Minibinder design against small ribosomal subunit protein uS8

The target was small ribosomal subunit protein uS8 from an unclassified member of the Parcubacteria group.

Target sequence: MLNALLTKIKNGQAVKKETVKEPYSKMNMAVLEILKKYNYIESVSTKSNSQKTIEVKLKYKNNKGVIHGVNNLSLPSRQLYVGYRDIRLVKQGFGLLVLSTPKGIMDGKSARKSKLGGQLLFEIW

Starting binder sequence: QIEEMFAKLTDENRTMFRNMVKMMANAKDKAPAKRFFERNAEEFLKDPEYKGLGELMLVFLAQQ

In silico complex, binder last:
Amino acid sequence: MLNALLTKIKNGQAVKKETVKEPYSKMNMAVLEILKKYNYIESVSTKSNSQKTIEVKLKYKNNKGVIHGVNNLSLPSRQLYVGYRDIRLVKQGFGLLVLSTPKGIMDGKSARKSKLGGQLLFEIW
Amino acid sequence: QIEEMFAKLTDENRTMFRNMVKMMANAKDKAPAKRFFERNAEEFLKDPEYKGLGELMLVFLAQQ
């Protein structure tokens, strides 16, 4: 699940791991590509033969993790939706909102530009 | 009718419809999910590229 991935990344960063591993899913991979695009992780890879495992290389700057916080907005018991007009900046523009839209997993800035709302997944900064 | 409308969509719009249906199927509280589904359909109707998708979404919603 997405929450397990985010928890592994945050905990791995806290103990300065080089990589963390998570079972493959299309959702997890799409999320990780966005995190790489916005420089929250160094890289993401999979084994082509099995597609069972994603390996995430964590990113550090000056021996400190680049991720300062993660706010999970998607719980099985509570699902939140936003229209594109209501997408707000995260941490005054220094963070990133990630949501699930009709076109797939998108960051909030891209979703707003495309005039697509979605189900909120998480914020990261 | 839904199947015929779906078959007329582009591959991109078929994927978008499936994603919207999945989102609504996974919702614990259907009321906010239905409002969100409807609002998206209304926006899609305003764009000729997505008009068929918007129409299909509204037909689908009416059968719920």

All structures here were predicted, and every binding outcome was computed from them rather than measured.

In the first trial, introducing Met20 to Phe into the binder's second helix decreased its predicted affinity for the target. Neither the variant nor the starting design could be placed reliably on uS8, so no contact explained the loss. The starting design remained the current lead.

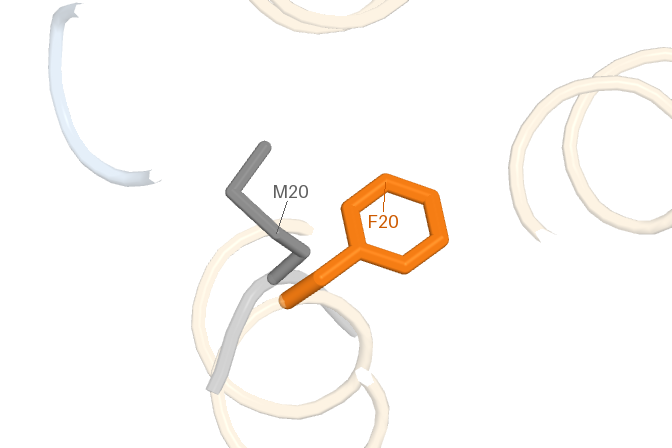
Met20 to Phe, overlaid on the variant's pose with no target residue nearby; close-ups show the old side chain in gray, the new in orange and target residues in blue. The close-ups each come from a single predicted structure, whose polar contacts are dashed; the text follows the consensus of the predictions, so the two can differ.

With Phe44 to Ala, in the binder's third helix, predicted binding suffered. The substitution removed a large hydrophobic ring, but with the docking uncertain before and after, what that ring had touched was unclear.

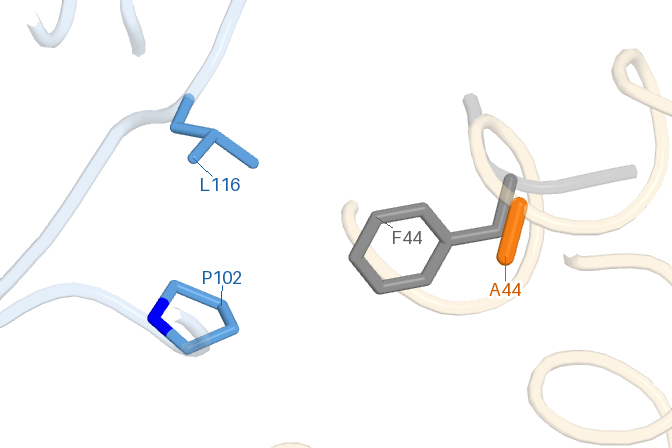
Phe44 to Ala, with target Pro102 and Leu116.

The Asn19 to Leu change hurt modelled binding. It replaced a hydrogen-bonding amide in the second helix with a hydrocarbon of similar size, and the binder still had no dependable position on the target.

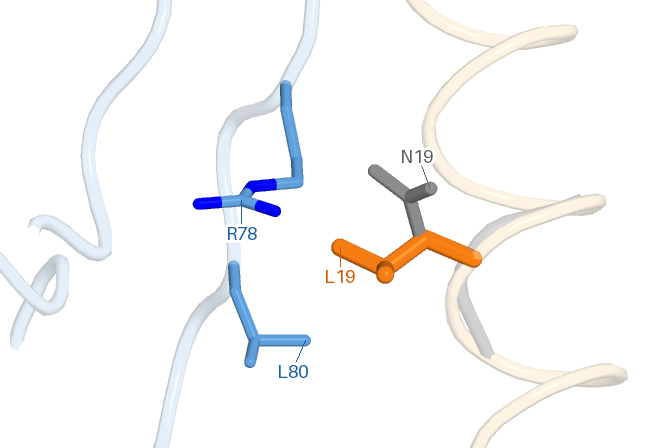
Asn19 to Leu, overlaid on the variant's pose, with target Arg78 and Leu80.

Introducing Phe36 to Ser into the third helix lowered predicted affinity. No contacts could be trusted in either model, though a small polar residue offers far less surface for packing than an aromatic ring.

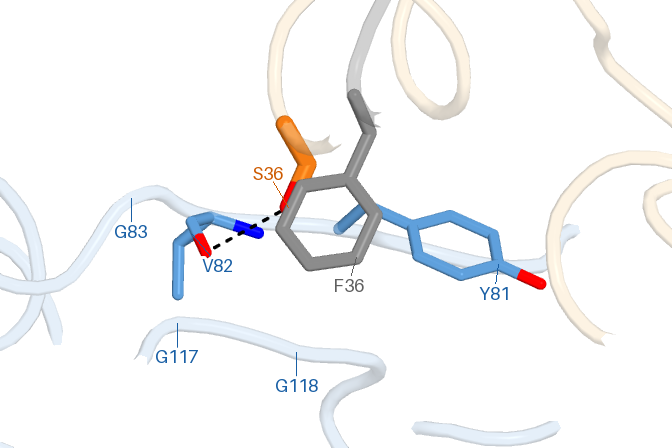
Phe36 to Ser, with target Tyr81, Val82, Gly83, Gly117 and Gly118.

For Asn26 to Phe, at the end of the second helix, computed binding was essentially unaffected. The added ring did not settle the binder onto the target, and the substitution was not kept.

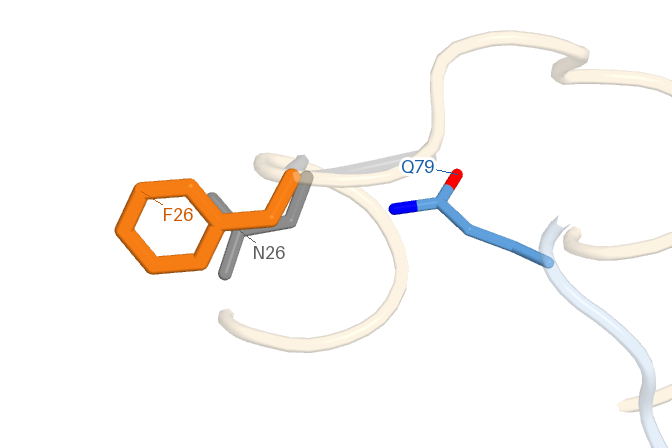
Asn26 to Phe, with target Gln79.

The Ala27 to Met change, in the loop between the second and third helices, hurt predicted binding. The loop may have lacked room for a longer side chain, but the docking was too uncertain to show this.

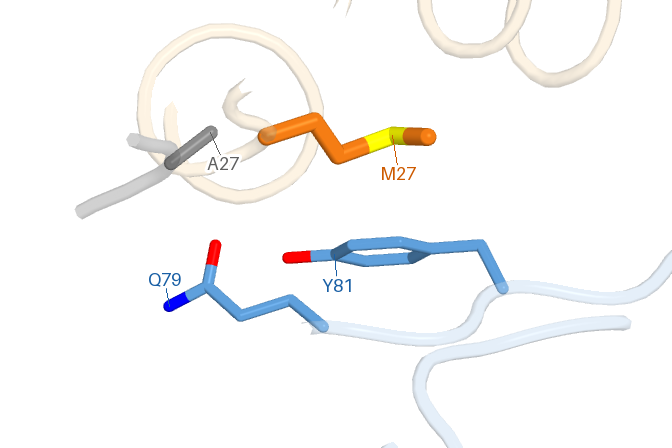
Ala27 to Met, with target Gln79 and Tyr81.

Putting Phe36 to Asp into the binder decreased its expected affinity. Again there was no reliable complex to inspect. Both a neutral and a charged polar replacement had now fared worse, suggesting that the hydrophobic ring mattered.

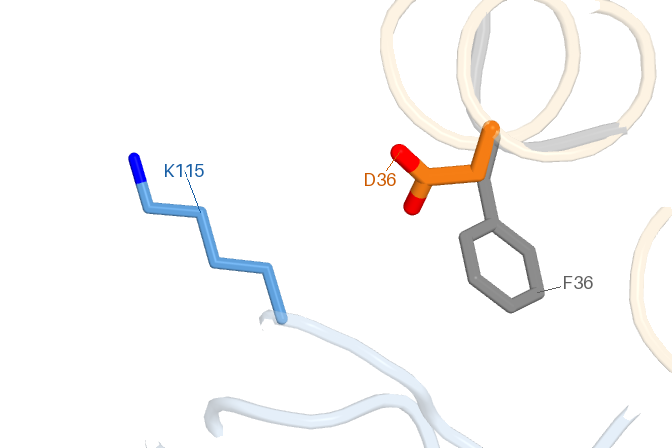
Phe36 to Asp, overlaid on the variant's pose, with target Lys115.

With Ala27 to Gln, modelled binding suffered and the binder's placement stayed unresolved. Glutamine is polar and methionine is not, so their shared length seemed a likelier problem than polarity.

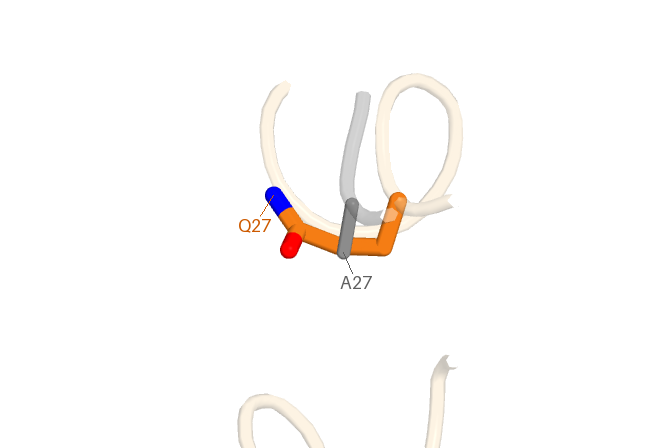
Ala27 to Gln, overlaid on the variant's pose, with no target residue nearby.

The Glu12 to Leu change hurt computed binding. It took a negative charge from the second helix, which could matter against a target rich in lysine, although neither model identified a trustworthy partner.

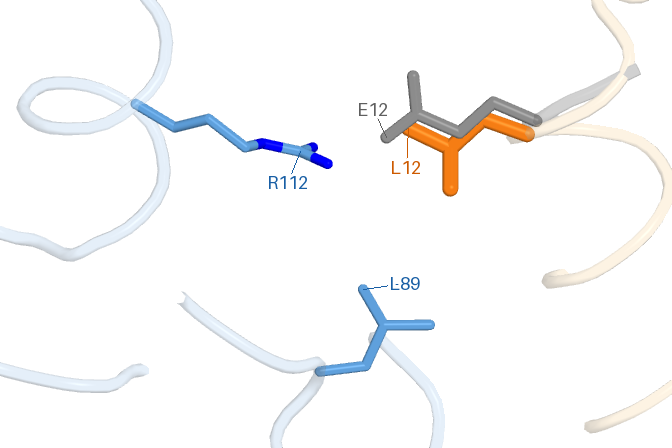
Glu12 to Leu, overlaid on the variant's pose, with target Leu89 and Arg112.

Introducing Phe44 to Tyr reduced predicted affinity. No reliable contacts were available, but since both removing the ring and adding a hydroxyl had scored poorly, the position appeared to prefer a large, wholly nonpolar side chain.

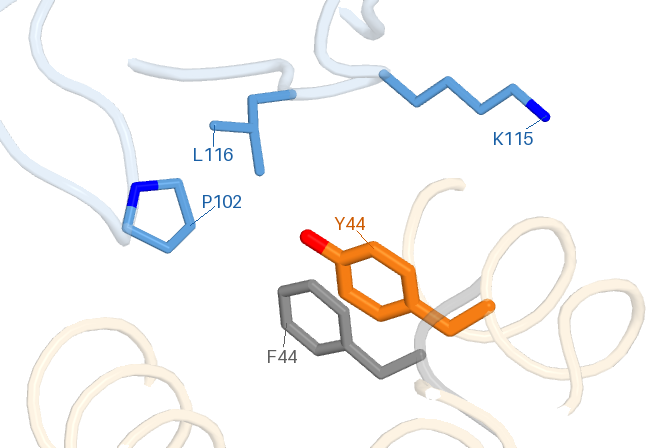
Phe44 to Tyr, with target Pro102, Lys115 and Leu116.

In the case of Ala33 to Ser, early in the third helix, predicted binding was about the same. The variant did take up a definable position, with Ser33 resting against target Tyr81. That brought no clear gain, and the current lead kept its alanine.

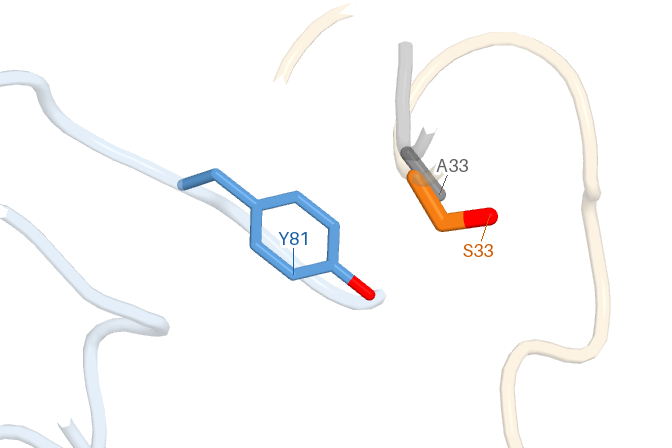
Ala33 to Ser, with target Tyr81.

The Tyr50 to Gln change, in the fourth helix, was roughly neutral for modelled binding. The docking stayed ambiguous, nothing suggested that this ring was needed, and the substitution was set aside.

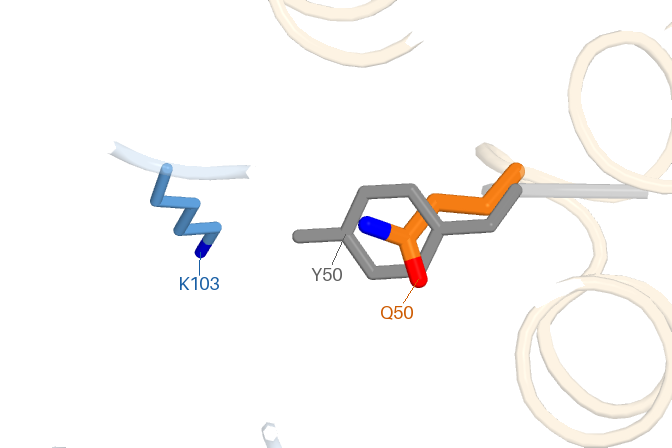
Tyr50 to Gln, with target Lys103.

Introducing Glu43 to Ile into the third helix decreased computed affinity. As at position 12, an acid had given way to a hydrophobic residue, and the uncertain models could not say which interaction, if any, was lost. The starting design was still the current lead.

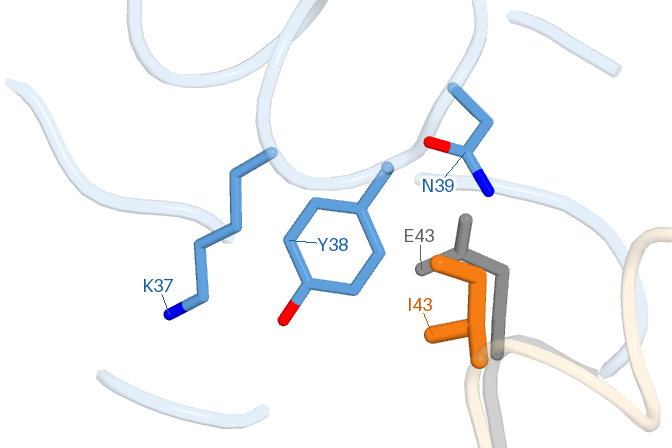
Glu43 to Ile, overlaid on the variant's pose, with target Lys37, Tyr38 and Asn39.

With Glu38 to Lys, also in the third helix, predicted binding improved. The binder could now be placed on the target, yet Lys38 made no consistent contact with it. The charge reversal may have acted indirectly, through the binder's own conformation. This variant became the current lead.

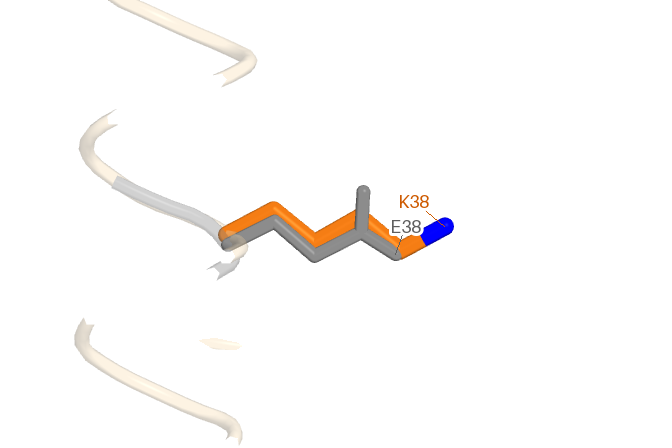
Glu38 to Lys, with no target residue nearby.

The Asn13 to Gln change, in the second helix, helped modelled binding. Neither amide touched the target consistently, so contacts did not account for the gain. Glutamine generally suits a helix better than asparagine and may have steadied this one. The current lead now carried Gln13 and Lys38.

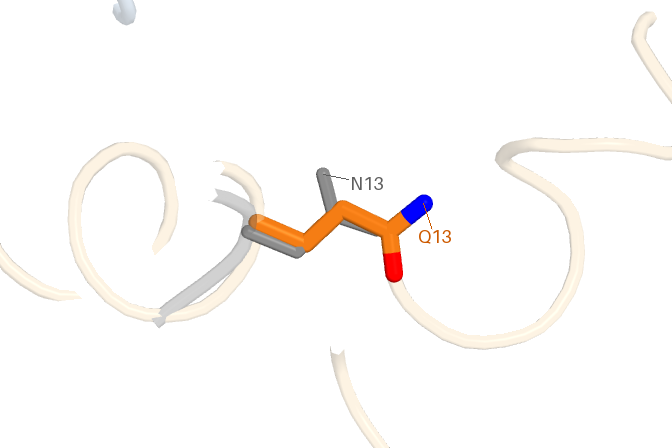
Asn13 to Gln, with no target residue nearby.

Introducing Ala27 to Val into the current lead greatly decreased its predicted affinity. Ala27 had grazed target Gln79 and Tyr81, whereas the valine variant no longer docked reliably. All three larger residues tried here had done worse, which pointed to a tight space or a loop shape that favored alanine.

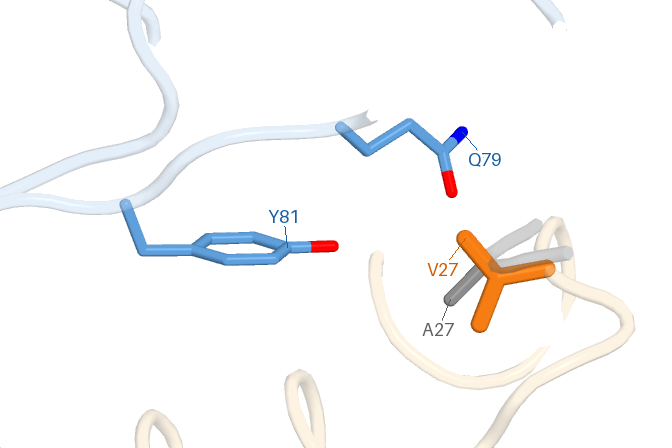
Ala27 to Val, overlaid on the earlier design's pose, with target Gln79 and Tyr81.

With Ala33 to Phe, computed binding suffered. Alanine had only brushed target Tyr81, while the new ring packed against it, and binder Glu43 gained contact with target Tyr84. However, binder Met23 came away from Tyr81 and binder Phe44 from target Pro102. Given that serine had been tolerated, the bulky ring probably shifted the binder without improving its overall fit. Ala33 was retained.

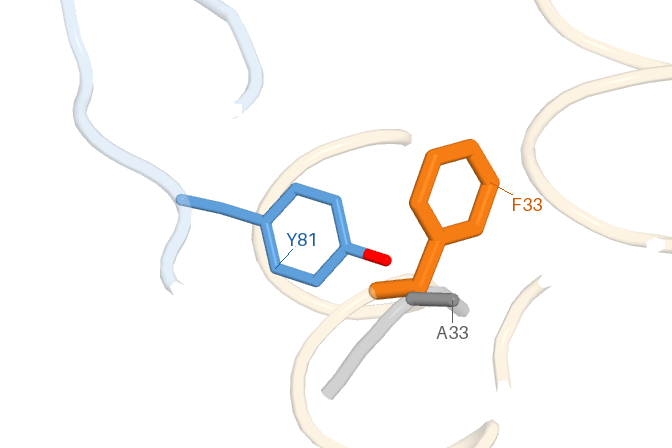
Ala33 to Phe, with target Tyr81.

The Asn40 to Gln change, in the third helix, helped predicted binding by a large margin. Asn40 had made only glancing contact with target Pro102. Gln40 hydrogen-bonded to the backbone of target Lys115 and Gly117 and packed against Leu116, so one extra methylene apparently let the amide reach this loop.

The rest of the interface adjusted as well. Binder Lys28, Ala33 and Phe36 gained packing against target Pro76, Tyr81 and Val82, respectively. Binder Met20 and Phe44 left Pro102, and Met23 left Tyr81. Two of those losses had also accompanied Phe33, so they were evidently affordable when other contacts compensated. Gln40 was carried into the current lead.

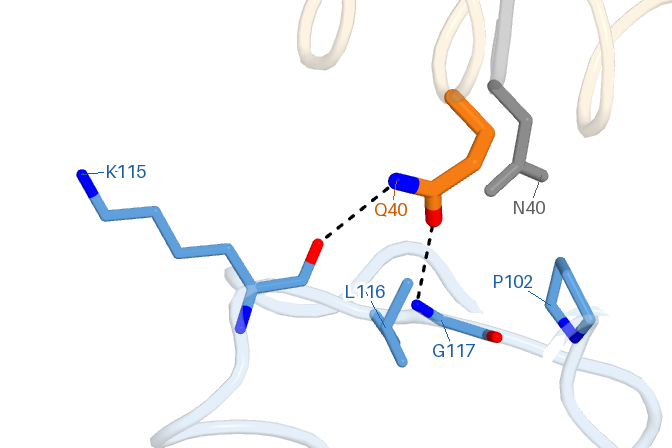
Asn40 to Gln, with target Pro102, Lys115, Leu116 and Gly117.

Introducing Phe36 to Asn sharply decreased predicted affinity. The ring had lain across target Tyr81, Val82, Gly117 and Gly118, and without it the binder lost its defined position. Glycines leave a shallow surface that a flat ring can cover closely, which a short polar residue probably could not do. This agreed with the serine and aspartate results, and Phe36 stayed.

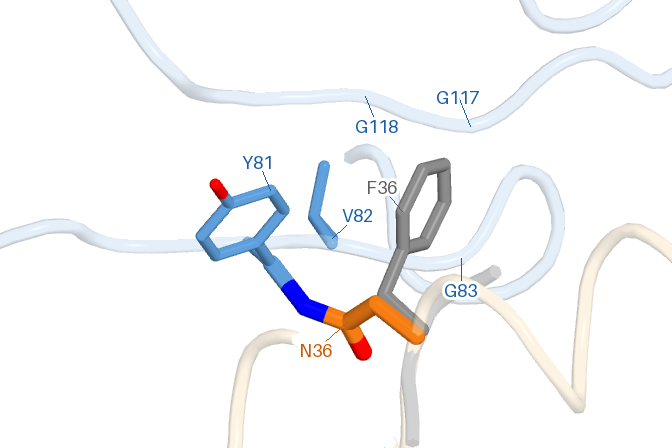
Phe36 to Asn, with target Tyr81, Val82, Gly83, Gly117 and Gly118.

The best design overall combined Asn13 to Gln, Glu38 to Lys and Asn40 to Gln. Its predicted binding was far better than that of the starting design, and its interface was modelled with confidence.

Final binder sequence: QIEEMFAKLTDEQRTMFRNMVKMMANAKDKAPAKRFFKRQAEEFLKDPEYKGLGELMLVFLAQQ

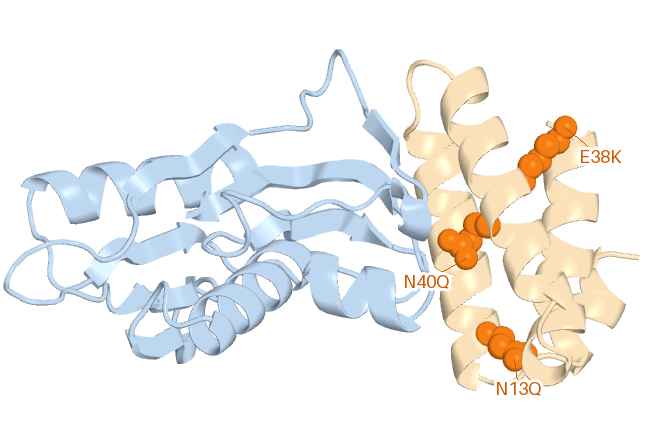
The final complex, with the target in pale blue, the binder in pale orange and the side chains that differ from the start as orange spheres.

Taken together, the predictions favored a binder whose third helix covered the target's Tyr81 strand and the segment from Lys115 to Gly118. The strongest evidence was for an aromatic ring at binder position 36 and a glutamine at 40, long enough to bond to the target backbone. Binder Phe44 added nonpolar packing on target Leu116, while Pro32 and Ala33 sat against Tyr81. The adjoining stretch of the binder contributed backbone hydrogen bonds from Asn26 and Lys28 to target Gln79. Gln13 and Lys38 were favored too, despite making no steady contact.

Around this core, the models favored acids facing the target's basic residues. Binder Glu12 formed a salt bridge with Lys103, and Glu43 formed one with Arg85 while hydrogen-bonding to Tyr84. Binder Met16 packed on target Pro102 and Lys103, and the binder's Asn19 bonded to the Pro102 backbone. These contacts plausibly explained the early losses at positions 12, 19 and 43, though those trials had no reliable structures. Binder Lys46 lay near the like charge of target Arg85, a possible weakness that was never tested.

The predictions disfavored small polar residues at binder position 36, side chains larger than alanine at 27, a bulky ring at 20 or 33, alanine or tyrosine at 44, and hydrophobic replacements for the polar groups at 12, 19 and 43.